# Tuning an antibody Fv against an antitoxin domain

The target is the antitoxin Xre/MbcA/ParS-like toxin-binding domain-containing protein.

Target sequence: MSMQDMYLSAFKQEHWDTFVELFDEWYATLPTEWKEEARLRGIPEDIGRVLLCEMKDSALKWIEKKVPALGDQSPASYLETEEGTNALRAAILRMPR

Starting Fv, numbered sequentially along each chain: VH: QVQLQESGPGLVKPSETLSLTCTVSGFSISGVNHHWVRQAPGKGLEWLGVIPPDDFTEYNTPFTSRLTISVDTSKNQFSLKLSSVTAADTAVYYCARGLSPEGWHWGQGTLVTVSS VL: EIVLTQSPDFQSVTPKEKVTITCRASQSVDTNLHWYQQKPDQSPKLLIKHASTLVSGIPSRFSGSGSGTDFTLTINSLEAEDAATYYCQQTYSWPITFGQGTKLEIK

Predicted structure:
């Protein structure tokens, strides 16, 4: 079982949707340029809301980095499939907060 | 507005299990991290563990063999059980709700004394 | 585990003076560093979130700065009510950790 399969098995849309809504006010304060760059790179808007709020412009670099918590794969590689995208959502929910 | 309230016995005998419940009001416990933190008298804050939205608990290393954190979403509650307590476990116990955008919301804390 | 070391441990301060408290992390926590005030018999009260964001309702004399490993909490003009213990907290990696605390007393 891959790291993606493990995260995917834990993913629940209800938990993700509730979590993302917490970022609405914070996201509204962010530079339009960051939002546009994330969209152009193919980052789903809901994921972009969380990452841009928490990581600012570093989010755009983090997407390409190999991340130990993702099995030394990049978030970008997870985003290549719908299943991988949900696995990434589950991984983001587990980040320390 | 969100409120967290700890409840449970204030006195626990050595070797027994310390059991506390945190009741959350004004917000559903789904979708957020819920933490337990303690503070021994005159000492600093010590993070005990968390139950995240997917119920994959994380415990601070010293407590992995003795600590269980659980959630009851139907009662909007989460709980702590710490087994085999000693006087070193005497502390004020806080529950907290962890949110990145807003920061943590804390309960009032409850003193638990471990004494014969 | 990321260790947070605060300085100083204790400071006796005259009202209206500027107070600076530092927190050094043993490894980078980016901006996931938060500051709390705690008075006797009370729960910790969040002052600054994400290194530098002032929490709503907190007086503007409080400010925070830093990123990575070196962080500062500043009280620009100390008030008597600011006598308390101050803690930094990182939420960058598990386990969540706190600094050892800085106790401020008035004169």
């Amino acid at each position: 079982m891959s790291m993606q399969d493990m995260y995917l098995s834990a993913f629940k849309q209800e938990h993700w949707d509730t979590f993302v809504e917490l970022f609405d006010e914070w996201y509204a304060t962010l530079p339009t340029e960051w939002k546009e760059e994330a969209r152009l790179r193919g980052i789903p808007e809901d994921i972009g809301r969380v990452l841009l709020c928490e990581m600012k412009d570093s989010a755009l670099k983090w997407i390409e980095k190999k991340v130990p918590a993702l099995g030394d794969q990049s978030p970008a590689s997870y985003l290549e499939t719908e299943e991988g995208t949900n696995a990434l959502r589950a991984a983001i929910l587990r980040m320390p907060r | 507005q969100v409120q967290l309230q700890e409840s449970g016995p204030g006195l626990v005998k050595p070797s027994e299990t310390l059991s506390l419940t945190c009741t959350v009001s004004g917000f559903s416990i789904s979708g957020v991290n819920h933490h337990w933190v303690r503070q021994a008298p005159g000492k600093g804050l010590e993070w005990l563990g968390v139950i995240p939205p997917d119920d994959f608990t994380e415990y601070n290393t010293p407590f992995t063999s003795r600590l269980t954190i659980s959630v009851d979403t139907s009662k909007n509650q989460f709980s702590l059980k710490l087994s085999s307590v000693t006087a070193a476990d005497t502390a004020v116990y806080y529950c907290a709700r962890g949110l990145s955008p807003e920061g943590w919301h804390w309960g009032q804390g409850t003193l638990v004394t471990v004494s014969s | 585990e990321i260790v947070l070391t605060q300085s100083p441990d204790f400071q006796s301060v005259t009202p209206k003076e500027k107070v600076t408290i530092t927190c050094r992390a043993s490894q980078s926590v980016d901006t996931n560093l938060h500051w709390y005030q705690q008075k006797p018999d009370q729960s910790p009260k969040l002052l600054i979130k994400h290194a530098s964001t002032l929490v709503s309702g907190i007086p503007s004399r409080f400010s925070g700065s830093g990123s990575g490993t070196d962080f500062t909490l500043t009280i620009n003009s100390l008030e008597a009510e600011d006598a308390a213990t101050y803690y930094c907290q990182q939420t960058y990696s598990w386990p969540i950790t706190f600094g050892q605390g800085t106790k401020l007393e008035i004169k």

All structures and binding effects here are computed rather than measured, and they may be mistaken.

## The loops around target H15 and W26

The first candidate carries heavy-chain G31A, and with it applied, binding to the target is presumably maintained. The glycine in CDR-H1 only grazes target H15 and F19, while the alanine methyl rests on target T18. This small contact brings no clear benefit, so the starting design remains the baseline.

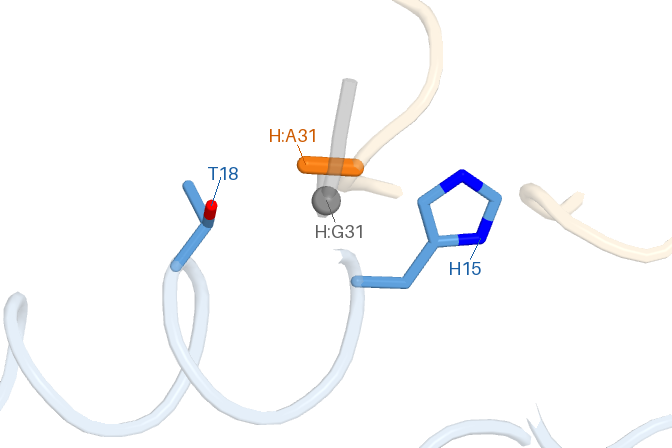
Heavy-chain G31A near target H15 and T18, with the old side chain in gray, the new one in orange and target residues in blue. These views use one predicted model apiece and draw its polar contacts as dashes; some don't hold up in repeat predictions, and the text doesn't count them.

Once heavy-chain S30T and G31I are introduced, the predicted interaction stays about the same. Both original residues touch the target lightly. The threonine now hydrogen-bonds to target H15, the isoleucine lies against target T18 and F19, and heavy-chain V32 also reaches F19. Extra contacts need not make a better design, and neither mutation is kept.

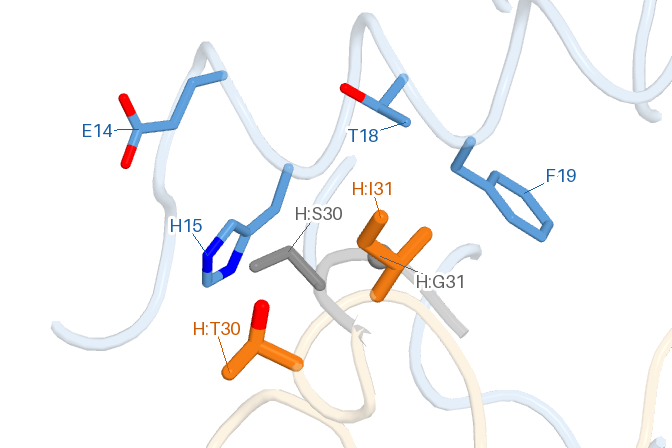
Heavy-chain S30T and G31I beside target E14, H15, T18 and F19.

Scoring heavy-chain S100K suggests far better binding. The serine in CDR-H3 contacts target F23, E54 and R97, hydrogen-bonding to E54, whereas the lysine keeps only the packing against E54. Heavy-chain E102 replaces light-chain H50 against target W26, and heavy-chain P101 leaves target L22. A positive charge near the acidic E54 may explain the gain, although no salt bridge appears. This candidate becomes the baseline.

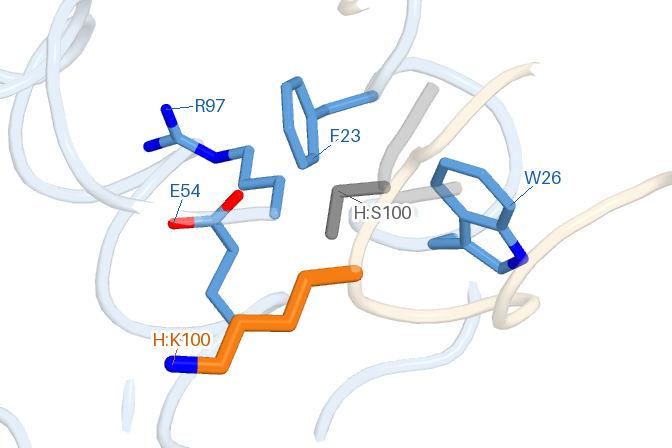
Heavy-chain S100K with target F23, W26, E54 and R97.

Following heavy-chain P53E and L99V, the complex is predicted to be less stable. The proline in CDR-H2 rests on target L93, but the glutamate merely brushes target H15. The leucine spans target L22, F23 and W26, while the shorter valine reaches only W26. Either loss of hydrophobic contact could outweigh the new hydrogen bond from heavy-chain N33 to the target R97 backbone. Both mutations are dropped.

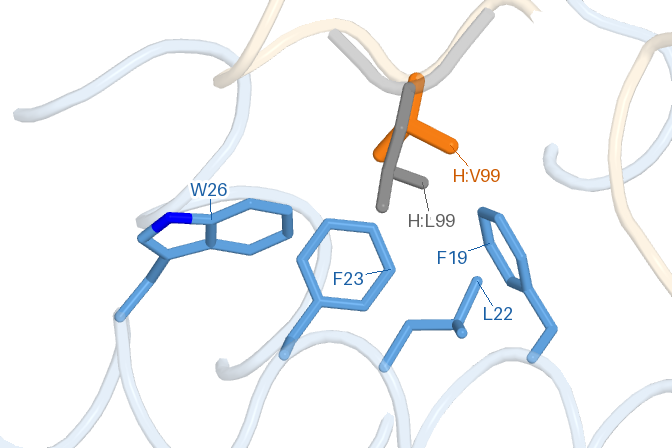
Heavy-chain L99V facing target F19, L22, F23 and W26.

With light-chain T53S applied, binding is expected to hold steady. Neither residue makes a lasting target contact from this CDR-L2 position, so the missing methyl probably matters little. The baseline stands.

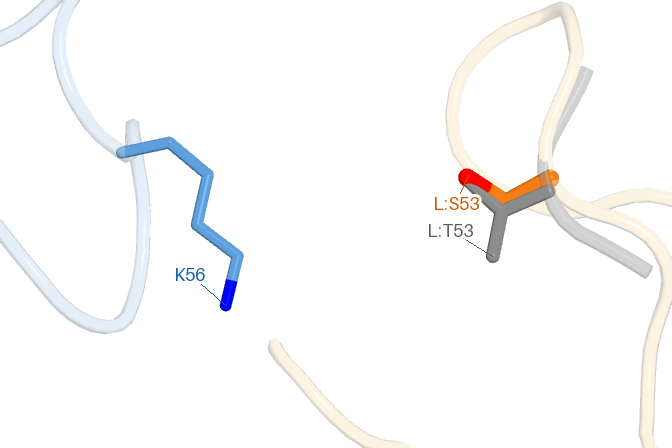
Light-chain T53S and target K56.

Once heavy-chain P53Q is introduced, the modelled interaction persists essentially unaltered. Position 53 trades packing on target L93 for a hydrogen bond from its backbone to target H15, while heavy-chain N33 and K100 settle against target R97. The proline thus seems replaceable, but it stays in the baseline.

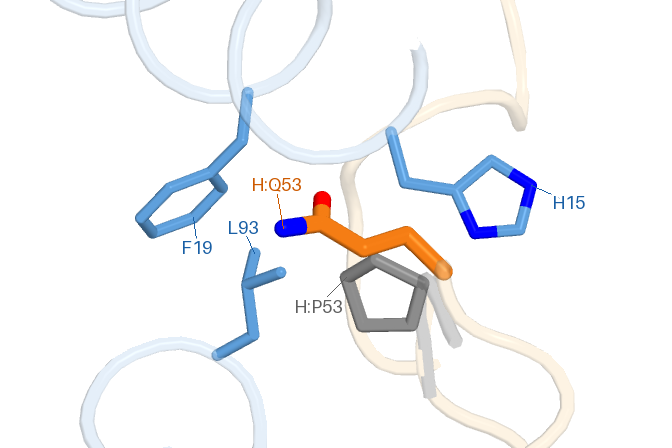
Heavy-chain P53Q near target H15, F19 and L93.

Scoring heavy-chain P53E with E102Q suggests poorer binding. Position 53 moves from target L93 to H15, and position 102 stays on target W26. The target R97 backbone gains a hydrogen bond from heavy-chain N33 but loses that from heavy-chain H35. Since glutamine is tolerated at 53 and both glutamate candidates fall behind, negative charge there is suspect, though P53E is never tested alone. The pair is discarded.

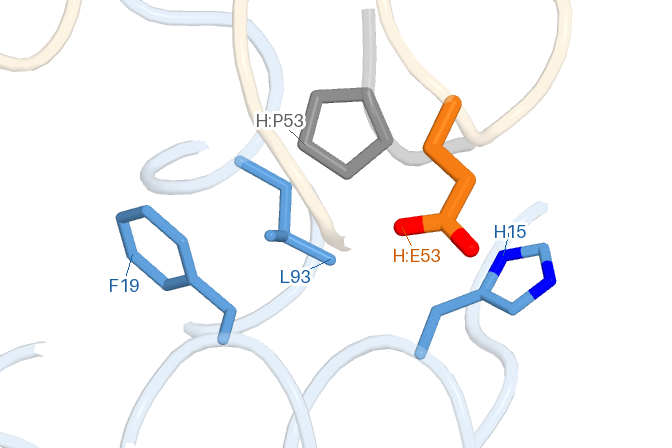
Heavy-chain P53E near target H15, F19 and L93.

## The target's C-terminal tail and nearby helices

Following heavy-chain N33Q and light-chain T91Y, the modelled complex is more stable. The asparagine only skims target M95, P96 and R97. Glutamine, a methylene longer, hydrogen-bonds to the backbone of target L93, M95 and R97 and lies against R97. Heavy-chain V32 also meets target L22, and heavy-chain K100 meets target R97.

Light-chain position 91 grazes target P96 both before and after. The amide's longer reach is therefore the likelier cause, but the two mutations are not separated. Both enter the baseline.

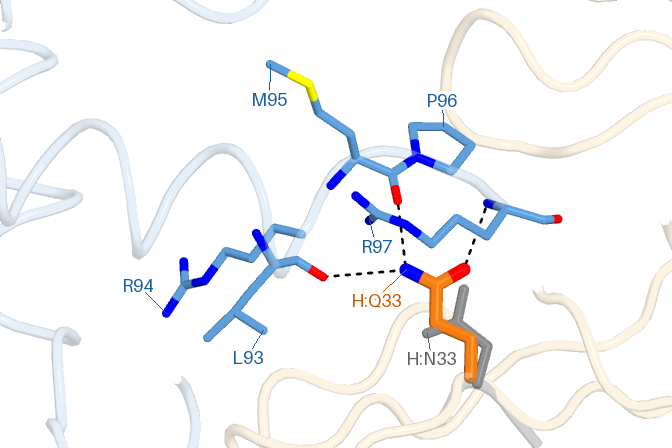
Heavy-chain N33Q along target L93, R94, M95, P96 and R97.

With heavy-chain G98W applied, predicted binding is sharply reduced. The glycine in CDR-H3 hardly contacts target R97, while tryptophan presses against target F19, L22, F23 and R97. The light chain gains contacts too, but heavy-chain Q33 loses its hydrogen bond to target R97, and heavy-chain V32 and L99 leave target L22 and W26, respectively. The bulky ring seems to disrupt the existing fit, and glycine stays.

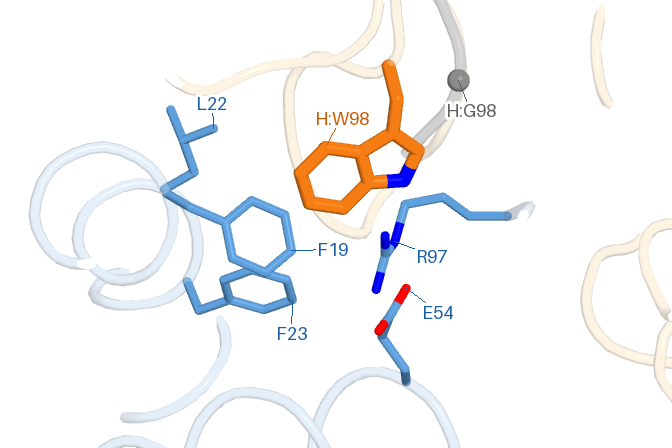
Heavy-chain G98W among target F19, L22, F23, E54 and R97.

Once heavy-chain P52R and light-chain Y92F are introduced, the predicted interaction strengthens. The proline has no stable contact, whereas arginine hydrogen-bonds to the target H15 backbone and leans on target L93. Heavy-chain D55 takes over the salt bridge to target R94 from heavy-chain D54, and both aspartates now contact target H15, though heavy-chain F27 leaves target L22.

Light-chain position 92 remains in faint contact with target P68 and P96. This points to the reorganized CDR-H2 as the source of the gain without proving it. The pair joins the baseline.

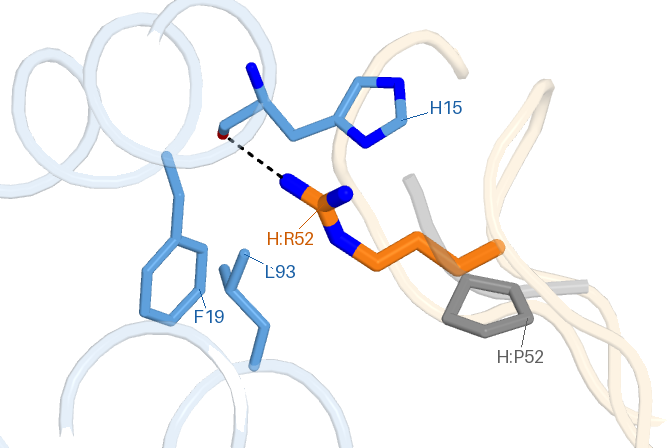
Heavy-chain P52R with target H15, F19 and L93.

Scoring heavy-chain G31V with P101G suggests weaker binding. The valine firms up a light contact with target T18. Position 101 gives up packing on target F23, W26 and C53 for a hydrogen bond from its backbone to target E54. Heavy-chain L99 and K100 replace V32 against target L22, while heavy-chain Q33 and R52 lose hydrogen bonds to target L93 and H15. Losing proline's rigid, nonpolar ring is a plausible cause, especially as other mutations at 31 are tolerated in earlier candidates. Neither mutation is retained.

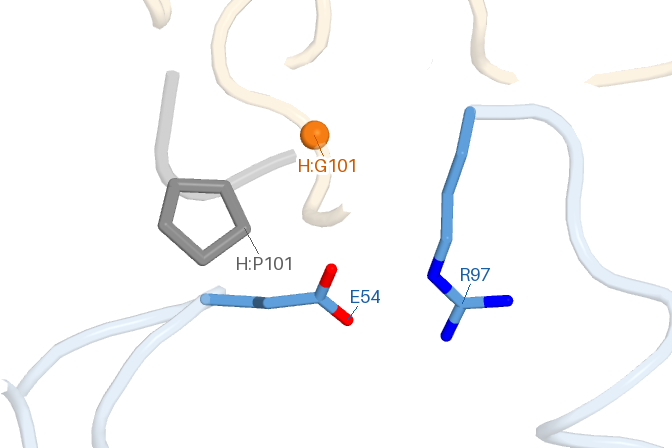
Heavy-chain P101G near target E54 and R97, with the old binder laid onto the new pose.

Following heavy-chain G98L, the complex is predicted to be far less stable. Leucine reaches target F19, L22 and R97, where glycine only brushes R97, but the binder shifts on the target. Heavy-chain Q33 and R52 lose their hydrogen bonds to target R97 and H15, and heavy-chain V32 leaves target L22. As with tryptophan, there appears to be too little room, so the baseline keeps glycine.

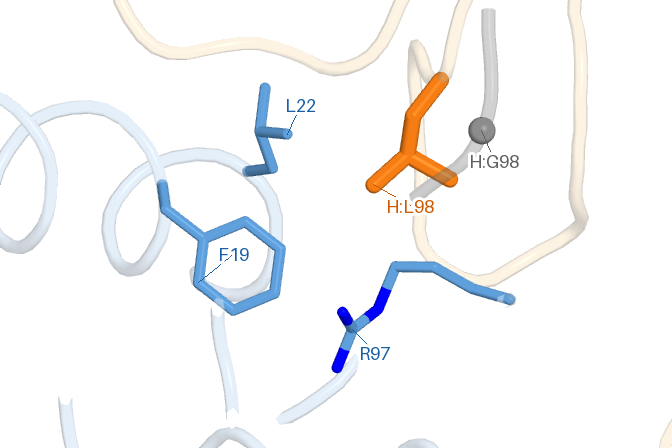
Heavy-chain G98L near target F19, L22 and R97, with the old binder laid onto the new pose.

## The light-chain side

With light-chain S93K applied, binding is presumably unchanged. Serine and lysine alike only skim target P96 from CDR-L3, and the added charge finds no evident partner. The mutation is left out.

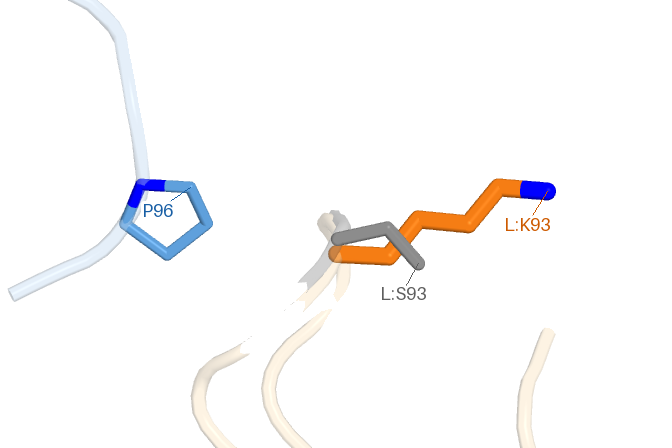
Light-chain S93K beside target P96.

Once light-chain D30W is introduced, the computed interaction remains about as strong. The aspartate in CDR-L1 forms a salt bridge with target K65, while tryptophan lies across target W62, K65 and V67. The broader packing may simply offset the lost charge pair, and the aspartate stays.

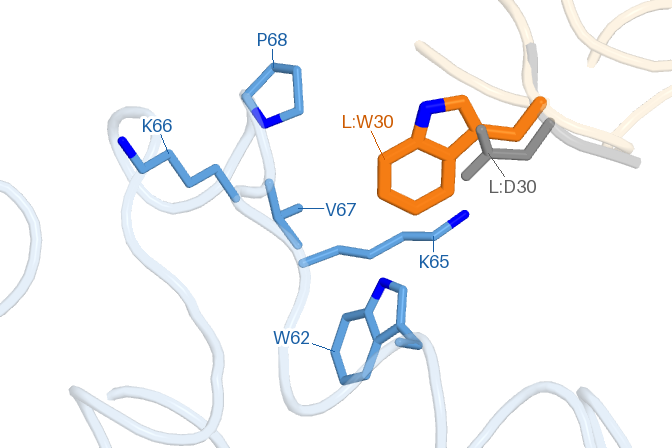
Light-chain D30W with target W62, K65, K66, V67 and P68.

## CDR-H3 and its neighboring loops

Scoring heavy-chain L99P with light-chain W94M suggests much poorer binding. Position 99 leaves target W26 for R97. The tryptophan hydrogen-bonds to the target R94 backbone and covers target M95 and P96, but methionine, lacking a side-chain donor, keeps only P96. Heavy-chain R52 and D54 also lose their hydrogen bonds to target H15, with R52 turning to target R94. Either mutation could be responsible, and both are dropped.

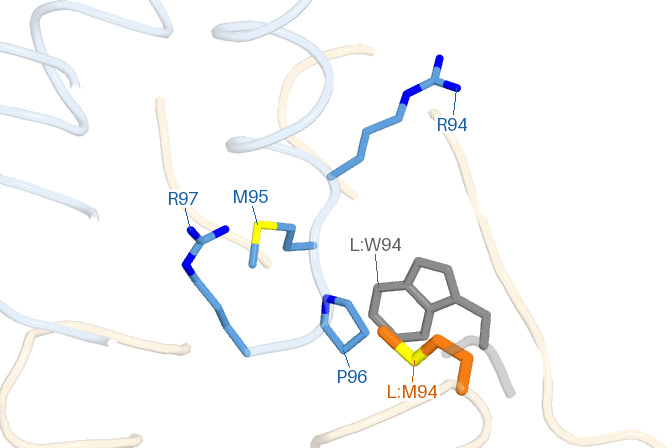
Light-chain W94M along target R94, M95, P96 and R97.

Following heavy-chain G98K and light-chain W94S, the modelled complex is much less stable. Unlike glycine, the lysine forms a salt bridge with target E54, but it also presses against the like-charged target R97. Serine gives up the tryptophan's hydrogen bond and packing, scarcely reaching target P96, and heavy-chain R52 and D54 again lose their bonds to target H15. Crowding, repulsion and lost aromatic surface may all contribute. The baseline is unchanged.

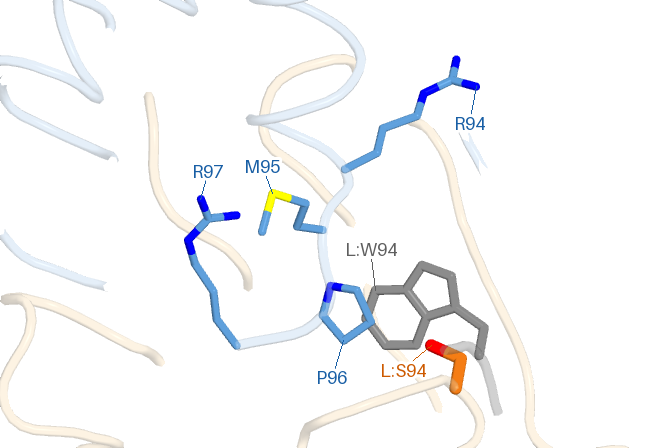
Light-chain W94S along target R94, M95, P96 and R97.

With heavy-chain K100R applied, predicted binding is maintained. Both side chains lie against target E54 and R97, close to the latter's positive charge, and arginine adds a hydrogen bond to the target P96 backbone. The tie fits the idea that a long, positive side chain near E54 is what matters. Lysine is retained.

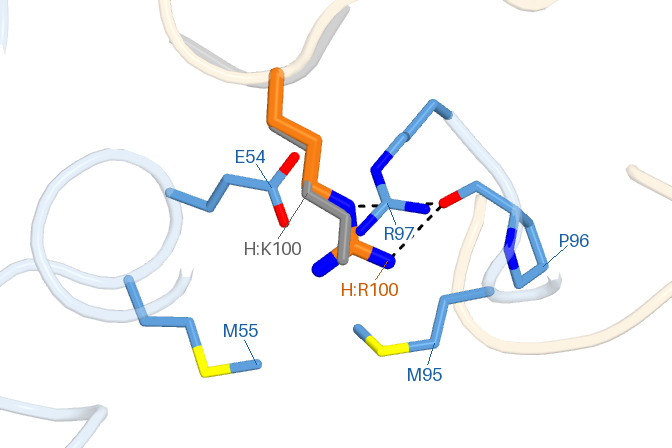
Heavy-chain K100R with target E54, M55, M95, P96 and R97.

Once heavy-chain D54S and L99F are introduced, the interaction is expected to stay much the same. Position 54 still hydrogen-bonds to target H15 through its own backbone, which serine supplies equally well. Phenylalanine extends the leucine's contact with target W26 to L22 and F23, but heavy-chain Q33 loses its bond to target L93. These effects may cancel, and the pair is not carried forward.

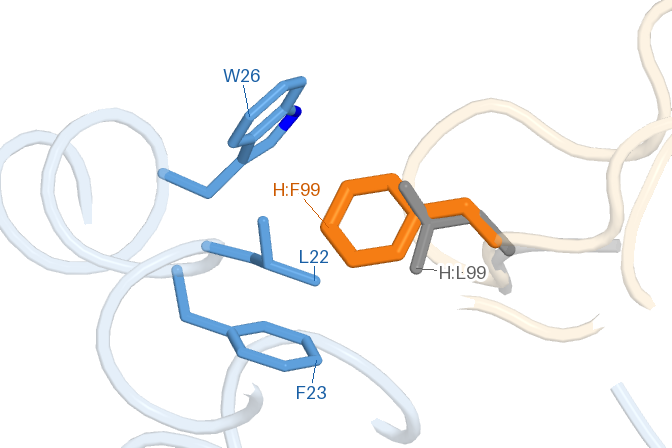
Heavy-chain L99F facing target L22, F23 and W26.

## The whole interface

The best design overall combines heavy-chain N33Q, P52R and S100K with light-chain T91Y and Y92F. It is predicted to bind far better than the starting Fv, and its interface is modelled with confidence.

Final sequence: VH: QVQLQESGPGLVKPSETLSLTCTVSGFSISGVQHHWVRQAPGKGLEWLGVIRPDDFTEYNTPFTSRLTISVDTSKNQFSLKLSSVTAADTAVYYCARGLKPEGWHWGQGTLVTVSS VL: EIVLTQSPDFQSVTPKEKVTITCRASQSVDTNLHWYQQKPDQSPKLLIKHASTLVSGIPSRFSGSGSGTDFTLTINSLEAEDAATYYCQQYFSWPITFGQGTKLEIK

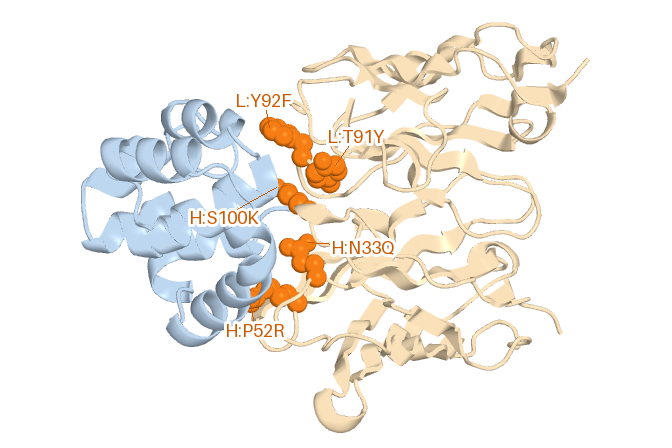
The final complex, with the target in pale blue, the binder in pale orange and the side chains that differ from the start as orange spheres.

The predictions favor a binder that holds the target's C-terminal stretch by its backbone, using glutamine at heavy-chain 33 and tryptophans at heavy-chain 104 and light-chain 94. They also favor lysine or arginine at heavy-chain 100 beside target E54. In CDR-H2, the preferred arrangement has heavy-chain R52 bridging target H15 and L93, with heavy-chain D55 and F56 against target R94. The hydrophobic target patch of L22, F23 and W26 suits nonpolar partners: heavy-chain V32, P101, and leucine or phenylalanine at 99.

Above all, the predictions favor keeping glycine at heavy-chain 98 over a large side chain. Less certainly, because the evidence comes from paired mutations, they argue against glutamate at heavy-chain 53, valine or proline at heavy-chain 99, glycine at heavy-chain 101, and smaller replacements for light-chain W94. Added packing at heavy-chain 30 and 31 or light-chain 30 offers little predicted benefit.